The target is a putative ParE plasmid stabilization protein from Rhodospirillales: MGRRVFLSPAAVRDLQYIRDWYTQAGAGPRAKATVTRILRGIRDLARTPFLWPLRGGSDGTRQAVVAGHVILYRVSGDQAAPAGDVEVVRIRGPGQDHPEVPRPERGHE

The starting binder is a 70-residue minibinder: MKKKKRPFIVFDESVLDIDEKEFKKAVKEAKKLLKKGEISKKEASLIIFLYGLILSGDIPLNIYLKEEEQ

Folding the sequences together gives this model.
């Protein structure tokens, strides 16, 4: 395993948001468990970086699902050789309190 | 005067774990950076939380701080 996995600053902030959300909801132990599961799934991308499908288009971003969260990531040198590093660009919740698809302020304004 | 730093998280399997001495050093450093205004309170809290996971052996991480607007 020579492939490294990085979390971008945006993904780190997403992880912060997830931890804080569970902790503030009175589910602190669940926050630790959830963040750990997410990080382990991200780590495993070093072994199977191409397991998860590309999102639509040709920007090279792939979408994994871990612990009910969507992990958007890219592999350096995708499809070329096994040597590329993995960069996690975003970590999105299931779309209830932390939507991953832009939605104008409908229903709440 | 002060420069913003942003944490980058790197999974590095060559880093197996840390002991409590290393954990306490990391906590002290995070608090120092917070007092200097180089990281936010949320960033400091996250860094400390992640070092806790490393200490418990749950996941092998390296945490780097980089200056924003290099």
């Amino acid at each position: 395993m020579g492939r490294r996995v990085f979390l971008s600053p945006a993904a780190v902030r997403d992880l912060q948001y997830i931890r804080d959300w569970y902790t503030q909801a009175g589910a602190g132990p669940r926050a630790k468990a959830t963040v750990t599961r997410i990080l382990r799934g991200i780590r495993d991308l070093a072994r199977t970086p191409f397991l998860w499908p590309l999102r639509g288009g040709s920007d090279g971003t792939r979408q994994a699902v871990v612990a009910g969260h969507v992990i958007l990531y890219r592999v350096s040198g995708d499809q070329a050789a096994p040597a590329g590093d993995v960069e996690v660009v975003r970590i999105r919740g299931p779309g209830q309190d932390h939507p991953e698809v832009p939605r104008p302020e409908r229903g709440h304004e | 005067m002060k420069k913003k730093k942003r944490p980058f998280i790197v999974f590095d399997e060559s880093v197996l774990d840390i002991d409590e001495k290393e954990f306490k050093k990391a906590v002290k450093e995070a608090k120092k950076l917070l007092k200097k205004g180089e990281i936010s309170k949320k960033e400091a809290s996250l860094i400390i939380f992640l070092y806790g996971l490393i200490l418990s052996g749950d996941i092998p991480l390296n945490i780097y701080l980089k200056e924003e607007e290099q």

The site combines a target strand (V5 to L7) with helical surfaces running from P9 to Q24 and from A31 to R43, where hydrophobic residues lie among arginines and a lysine. The binder pairs its first strand with the target's strand and lays its second helix and the following loop against the helices.

All structures and outcomes here are model predictions, and experiments could show otherwise. Each step mutates the binder and compares it with the parent sequence, the best design up to that point.

## Step 1: Positions 6 and 46

R6→E changes a strand residue that touches target P9 and sits near the like charge of target R13. L46→F enlarges a helix residue resting on target V12 and Q16.

Predicted binding is better than that of the starting design, and the variant becomes the parent sequence. E6 forms a salt bridge with target R13, while F46 also reaches target L15 and R19. Relieved repulsion and broader packing could both contribute.

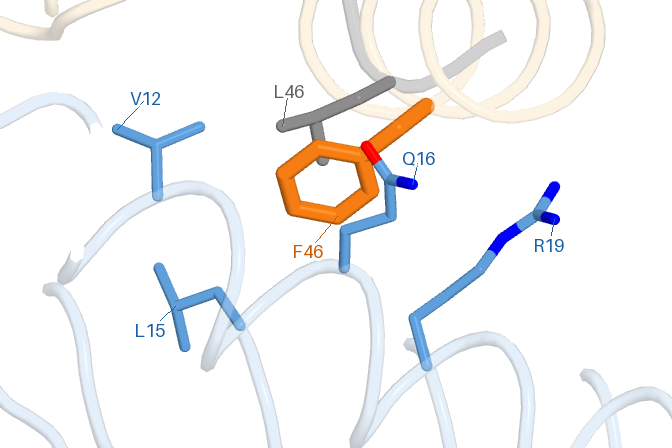
L46→F beside target V12, L15, Q16 and R19, with the old side chain gray, the new one orange and target residues blue. The close-ups each come from a single predicted structure, whose polar contacts are dashed; the text counts only contacts that most of the models share.

## Step 2: Positions 7, 8, 56 and 62

P7→I and F8→Y alter strand residues touching target V12 and P9, respectively. S56→E replaces a helix residue that grazes target K32, and N62→V one in the second strand with no stable contact.

The variant is predicted to enhance affinity, and all four mutations carry forward. I7 and Y8 keep the same partners, and V62 stays off the target. E56 forms a salt bridge with target K32, while the bridges from binder E6 and D58 to target R13 and K32 disappear. Isoleucine generally suits a strand better than proline, but no mutation can be credited alone.

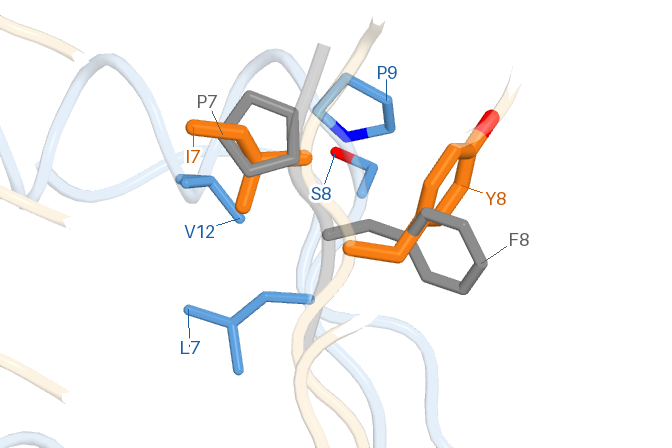
F8→Y and P7→I near target L7, S8, P9 and V12.

## Step 3: Positions 7 and 42

I7→W puts a large ring where isoleucine meets target V12. K42→M removes a helix charge that only brushes target Q16, R19, D20 and Q24.

The binding prediction is a large loss, so the parent sequence stays. W7 still touches target V12 and M42 meets target D20, but binder F46 loses V12. Tryptophan may crowd this patch, and methionine cannot complement an aspartate's charge.

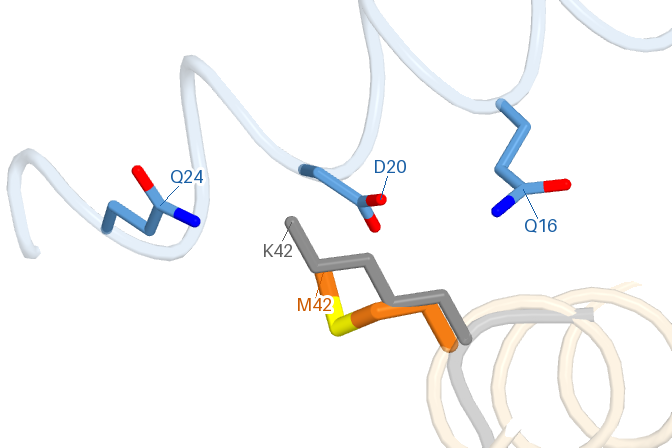
K42→M near target Q16, D20 and Q24.

## Step 4: Positions 6 and 8

E6→V and Y8→L make two strand residues aliphatic, both of them in contact with target P9.

The calculations indicate that the pair is roughly neutral toward complex formation, and it is not kept. Both new side chains still touch target P9, suggesting that this contact needs neither a charge nor a ring. Binder F46 again loses target V12, so that loss alone probably does not explain step 3.

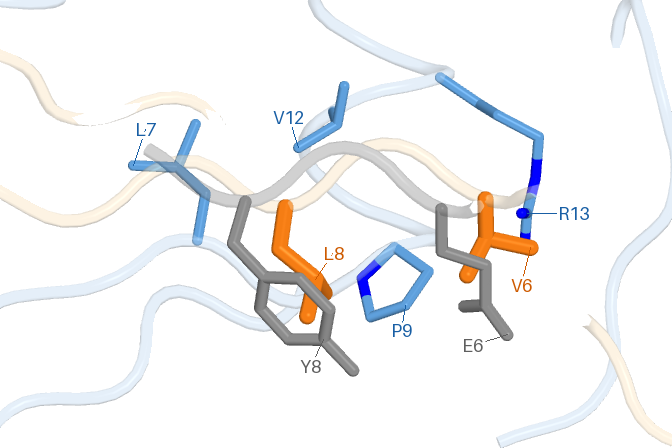
Y8→L and E6→V near target L7, P9, V12 and R13.

## Step 5: Positions 6 and 49

E6→I changes a neighbor of target P9. F49→I removes a helix ring lying against target R19, K32 and V35.

This binder is expected to bind far more weakly than the parent sequence and is dropped. I6 keeps target P9, but I49 reaches only target R19. Binder L53 also loses target K32, and binder D58 its backbone hydrogen bond to target R40. Since the similar valine was tolerated at position 6, the likelier cause is the missing ring that spanned the target's helices.

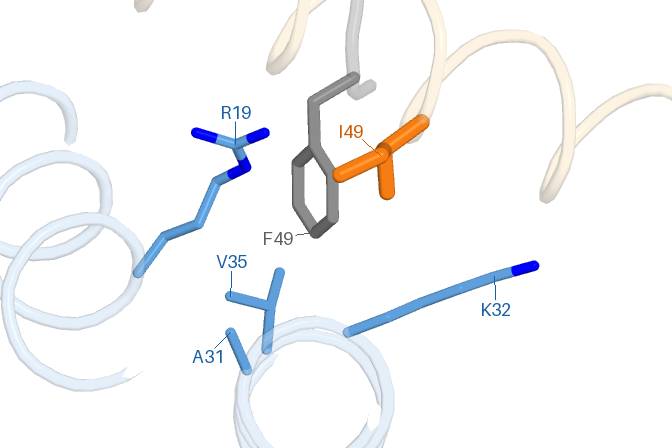
F49→I among target R19, A31, K32 and V35.

## Step 6: Positions 43 and 61

E43→Y and L61→F add rings in the second helix and second strand, where the old residues just graze target Q16 and L39, respectively.

Modelled binding is worse than that of the parent sequence, which is retained. Y43 rests on target R13 and Q16, and F61 on target L39, but binder D58 loses its backbone hydrogen bond to target R40. The extra packing may not repay that loss or the removal of an acid near a basic surface.

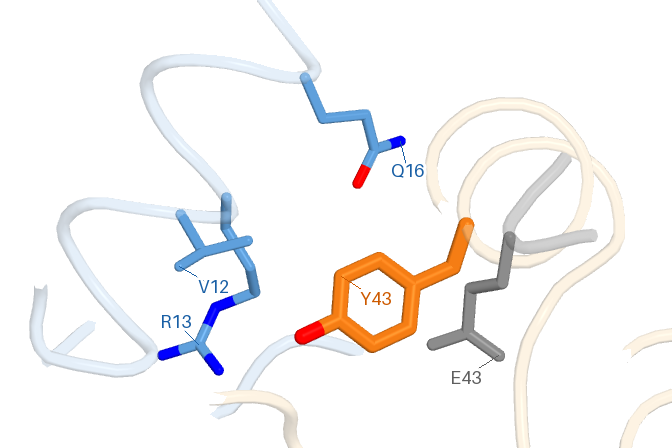
E43→Y near target V12, R13 and Q16.

## Step 7: Positions 7 and 46

I7→L reshapes a side chain touching target V12. F46→R replaces the ring covering target V12, L15, Q16 and R19.

The pair is predicted to reduce affinity sharply and is discarded. The binder cannot be placed reliably, so its new contacts are unknown. Plausibly, arginine is a poor fit for a partly hydrophobic patch beside target R19, though L7 may share the blame.

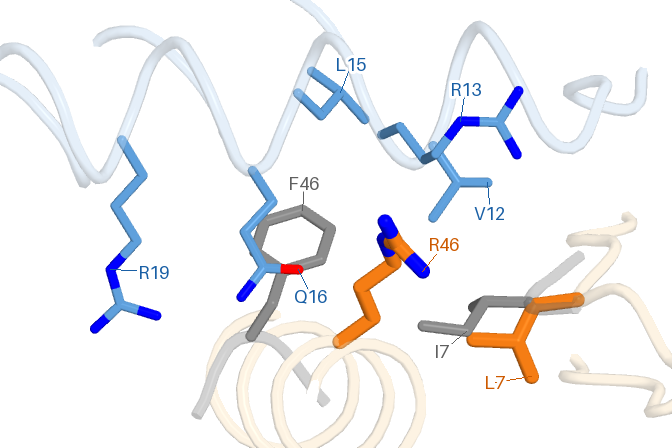
F46→R and I7→L with target V12, R13, L15, Q16 and R19.

## Step 8: Positions 46 and 49

F46→S and F49→L remove both helix rings, which together cover target V12, L15, Q16, R19, K32 and V35.

The computed result is a large loss, and the parent sequence stands. Again no dependable binding arrangement emerges. The smaller side chains probably leave too much of the helical surface uncovered.

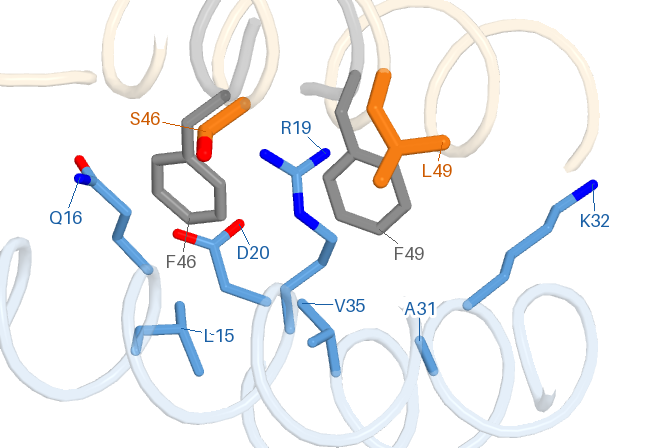
F46→S and F49→L laid onto the earlier design's pose, near target L15, Q16, R19, K32 and V35.

## Step 9: Positions 10 and 58

V10→I lengthens a strand residue touching target F6. D58→L replaces a loop residue that, in the parent sequence, holds target R40 through a salt bridge and a backbone hydrogen bond.

The calculations indicate that the pair favors complex formation, and it enters the parent sequence. I10 extends to target R4, and binder Y8 picks up target S8. L58 gives up the salt bridge but keeps the backbone bond. Exposed salt bridges often contribute little, which may be why this one is dispensable.

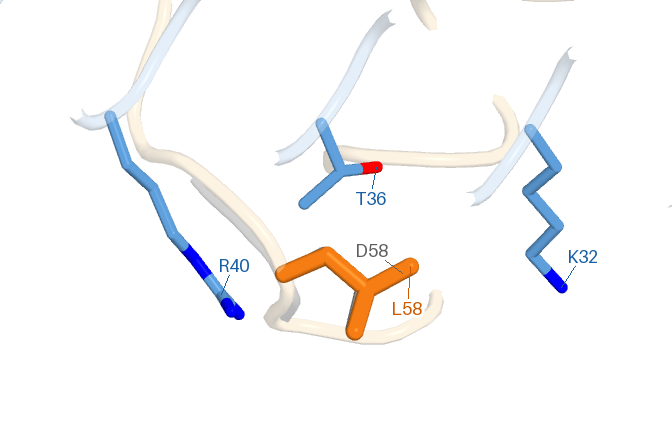
D58→L near target K32, T36 and R40.

## Step 10: Positions 7, 11, 43 and 58

I7→M, E43→D and L58→Y change residues next to target V12, Q16 and R40, respectively. F11→H replaces a strand ring nestled among target V5, L7, L39, I42 and R43.

This binder is expected to bind far more weakly and is set aside. H11 keeps the backbone hydrogen bond to target V5, but its side chain touches only target R43. M7 keeps target V12, D43 hydrogen bonds to target Q16, and Y58 adds target K32 and T36. The likeliest culprit is the polar histidine, which leaves a hydrophobic pocket unfilled.

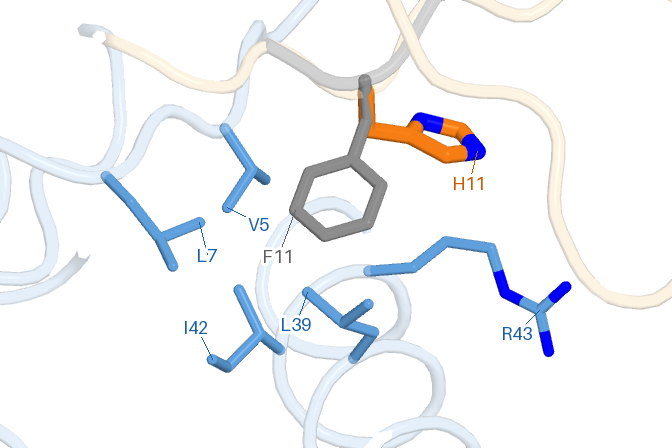
F11→H among target V5, L7, L39, I42 and R43.

## Step 11: Positions 4, 22, 38 and 41

K4→R and E38→Q fall in loops, E22→Q in the first helix and K41→E in the second. None of the old residues contacts the target consistently.

Predicted binding is better than that of the parent sequence, and all four are adopted. The new residues also stay off the target, so the contacts do not explain the gain.

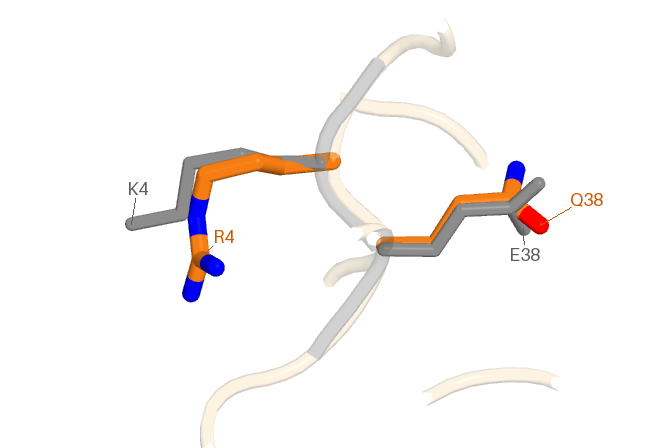
K4→R and E38→Q, with no target residue close enough to be drawn.

## Step 12: Positions 8 and 43

Y8→R replaces a ring lying on target S8 and P9. E43→K reverses a charge at the fringe of target Q16.

The variant is predicted to reduce affinity and is not kept. R8 retains only target P9, K43 remains marginal, and binder F46 loses target V12. Added positive charge may be unwelcome near target R13, even though binder E6 regains its bridge to that residue.

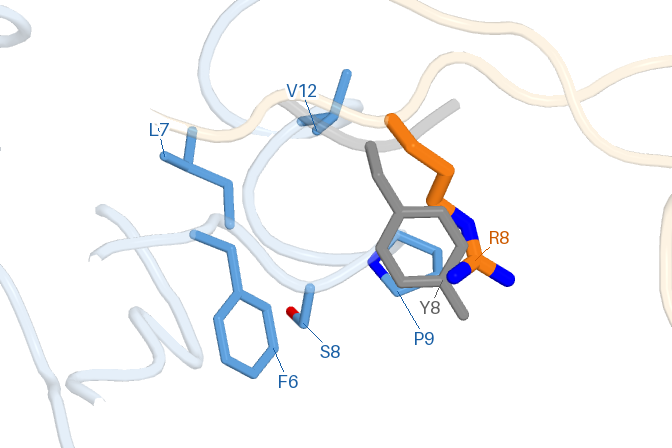
Y8→R near target F6, L7, S8, P9 and V12.

## Step 13: Positions 6 and 61

E6→D shortens the acid touching target P9, and L61→F again enlarges the residue grazing target L39.

The binding prediction is essentially no change, so the parent sequence stays. D6 keeps target P9 and F61 settles against target L39, while binder I59 loses target R43. Because F61 is tolerated here, E43→Y becomes the stronger suspect in step 6.

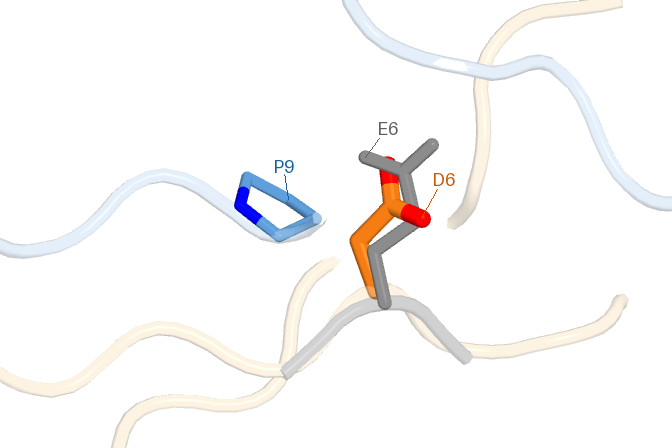
E6→D beside target P9.

## Step 14: Positions 9, 10, 11 and 43

I9→L changes a residue that hydrogen bonds to the backbone of target L7 and touches L7 and V12. I10→L alters the contact with target R4 and F6, F11→N replaces the pocket-filling ring, and E43→I removes the acid near target Q16.

The calculations indicate that the set strongly disfavors complex formation, and it is rejected. No trustworthy pose is found. Asparagine probably cannot fill the pocket, and leucine generally favors strands less than isoleucine does.

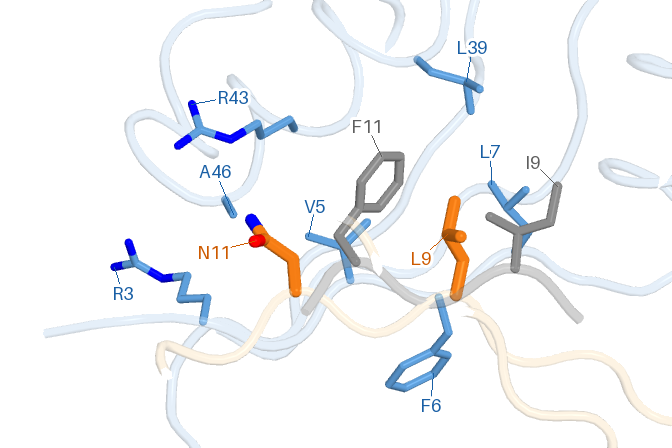
F11→N and I9→L near target V5, F6, L7, L39 and R43.

## Step 15: Positions 45 and 59

S45→D replaces a helix residue hydrogen bonded to target R19. I59→V trims a loop residue touching target L39, R40 and R43.

This binder is expected to bind about as strongly as the parent sequence, which remains. D45 only skims target R19, and V59 keeps just target L39. Binder P60 meets target R43 and binder E6 bridges to target R13, perhaps compensating.

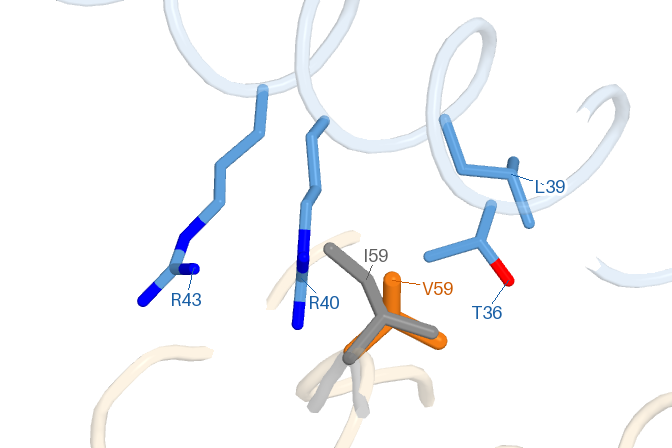
I59→V near target T36, L39, R40 and R43.

## Step 16: Positions 10 and 59

I10→V restores the original residue beside target R4 and F6. I59→V again shortens the side chain against target L39, R40 and R43.

Modelled binding is on par with that of the parent sequence, and neither mutation is adopted. V10 keeps both partners, while V59 retains target L39 and binder P60 again meets target R43. Valine seems adequate at both positions, hinting that D58→L mattered more in step 9.

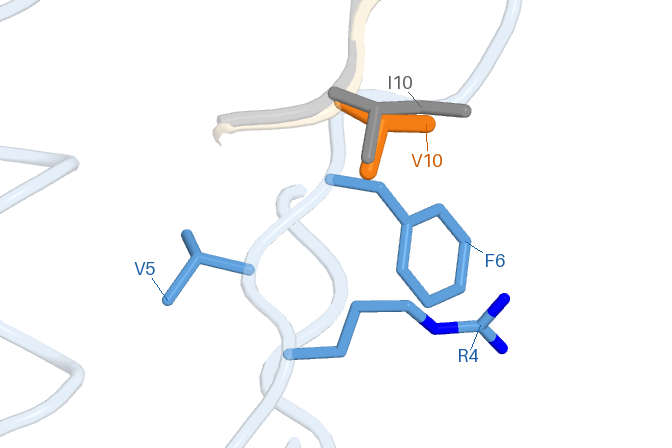
I10→V beside target R4, V5 and F6.

## Step 17: Positions 9 and 46

I9→F enlarges the strand residue against target L7 and V12. F46→S removes the ring over target V12, L15, Q16 and R19.

The pair is predicted to reduce affinity greatly and is discarded. F9 keeps its backbone bond and adds target P9, but S46 touches only target V12. The binder shifts, pulling its E6 and I7 off target P9 and V12. Losing the helix ring is a likely cause, and the bulk of F9 may add to it.

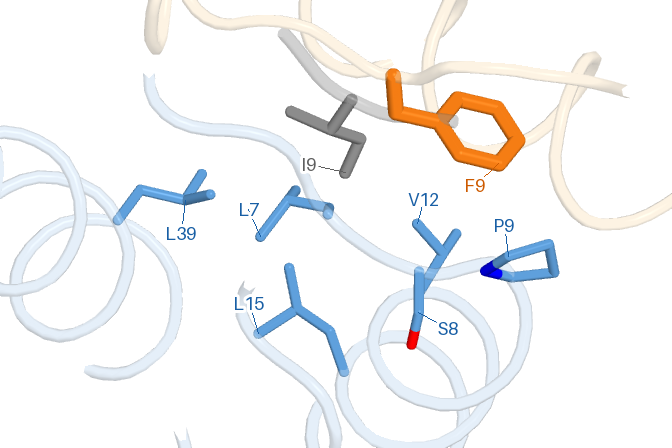
I9→F among target L7, S8, P9, V12, L15 and L39.

## What this target wants

The best design comes from step 11, with a confidently modelled interface and far better predicted binding than the start: MKKRKEIYIIFDESVLDIDEKQFKKAVKEAKKLLKKGQISEKEASFIIFLYGLILEGLIPLVIYLKEEEQ

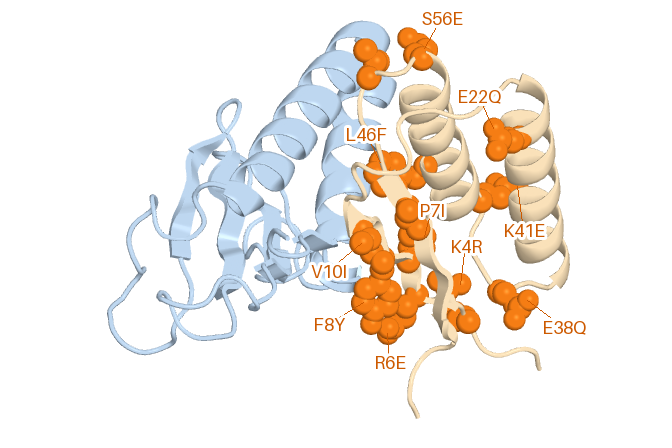
The final complex, with the target pale blue, the binder pale orange and side chains that differ from the start as orange spheres.

The predictions favor a binder strand whose I9 and F11 pair with the backbone of target L7 and V5, with F11 filling the pocket around target L39 and I42. On the binder's helix, they favor F46 over target V12 and L15, and F49 spanning target R19, K32 and V35. Isoleucine is the safest choice at binder positions 7 and 9, although alternatives were tried only alongside other mutations.

Binder positions 10 and 59 accept isoleucine or valine, position 8 an aromatic residue or leucine, and position 6 an acid or valine. Leucine serves at binder position 58, preserving the backbone bond to target R40. Binder E13 and E56 complement target R43 and K32, and every variant replacing binder E43 fares worse.

The predictions argue against smaller or polar replacements for the binder's F11, F46 and F49, and against new positive charges facing this basic site.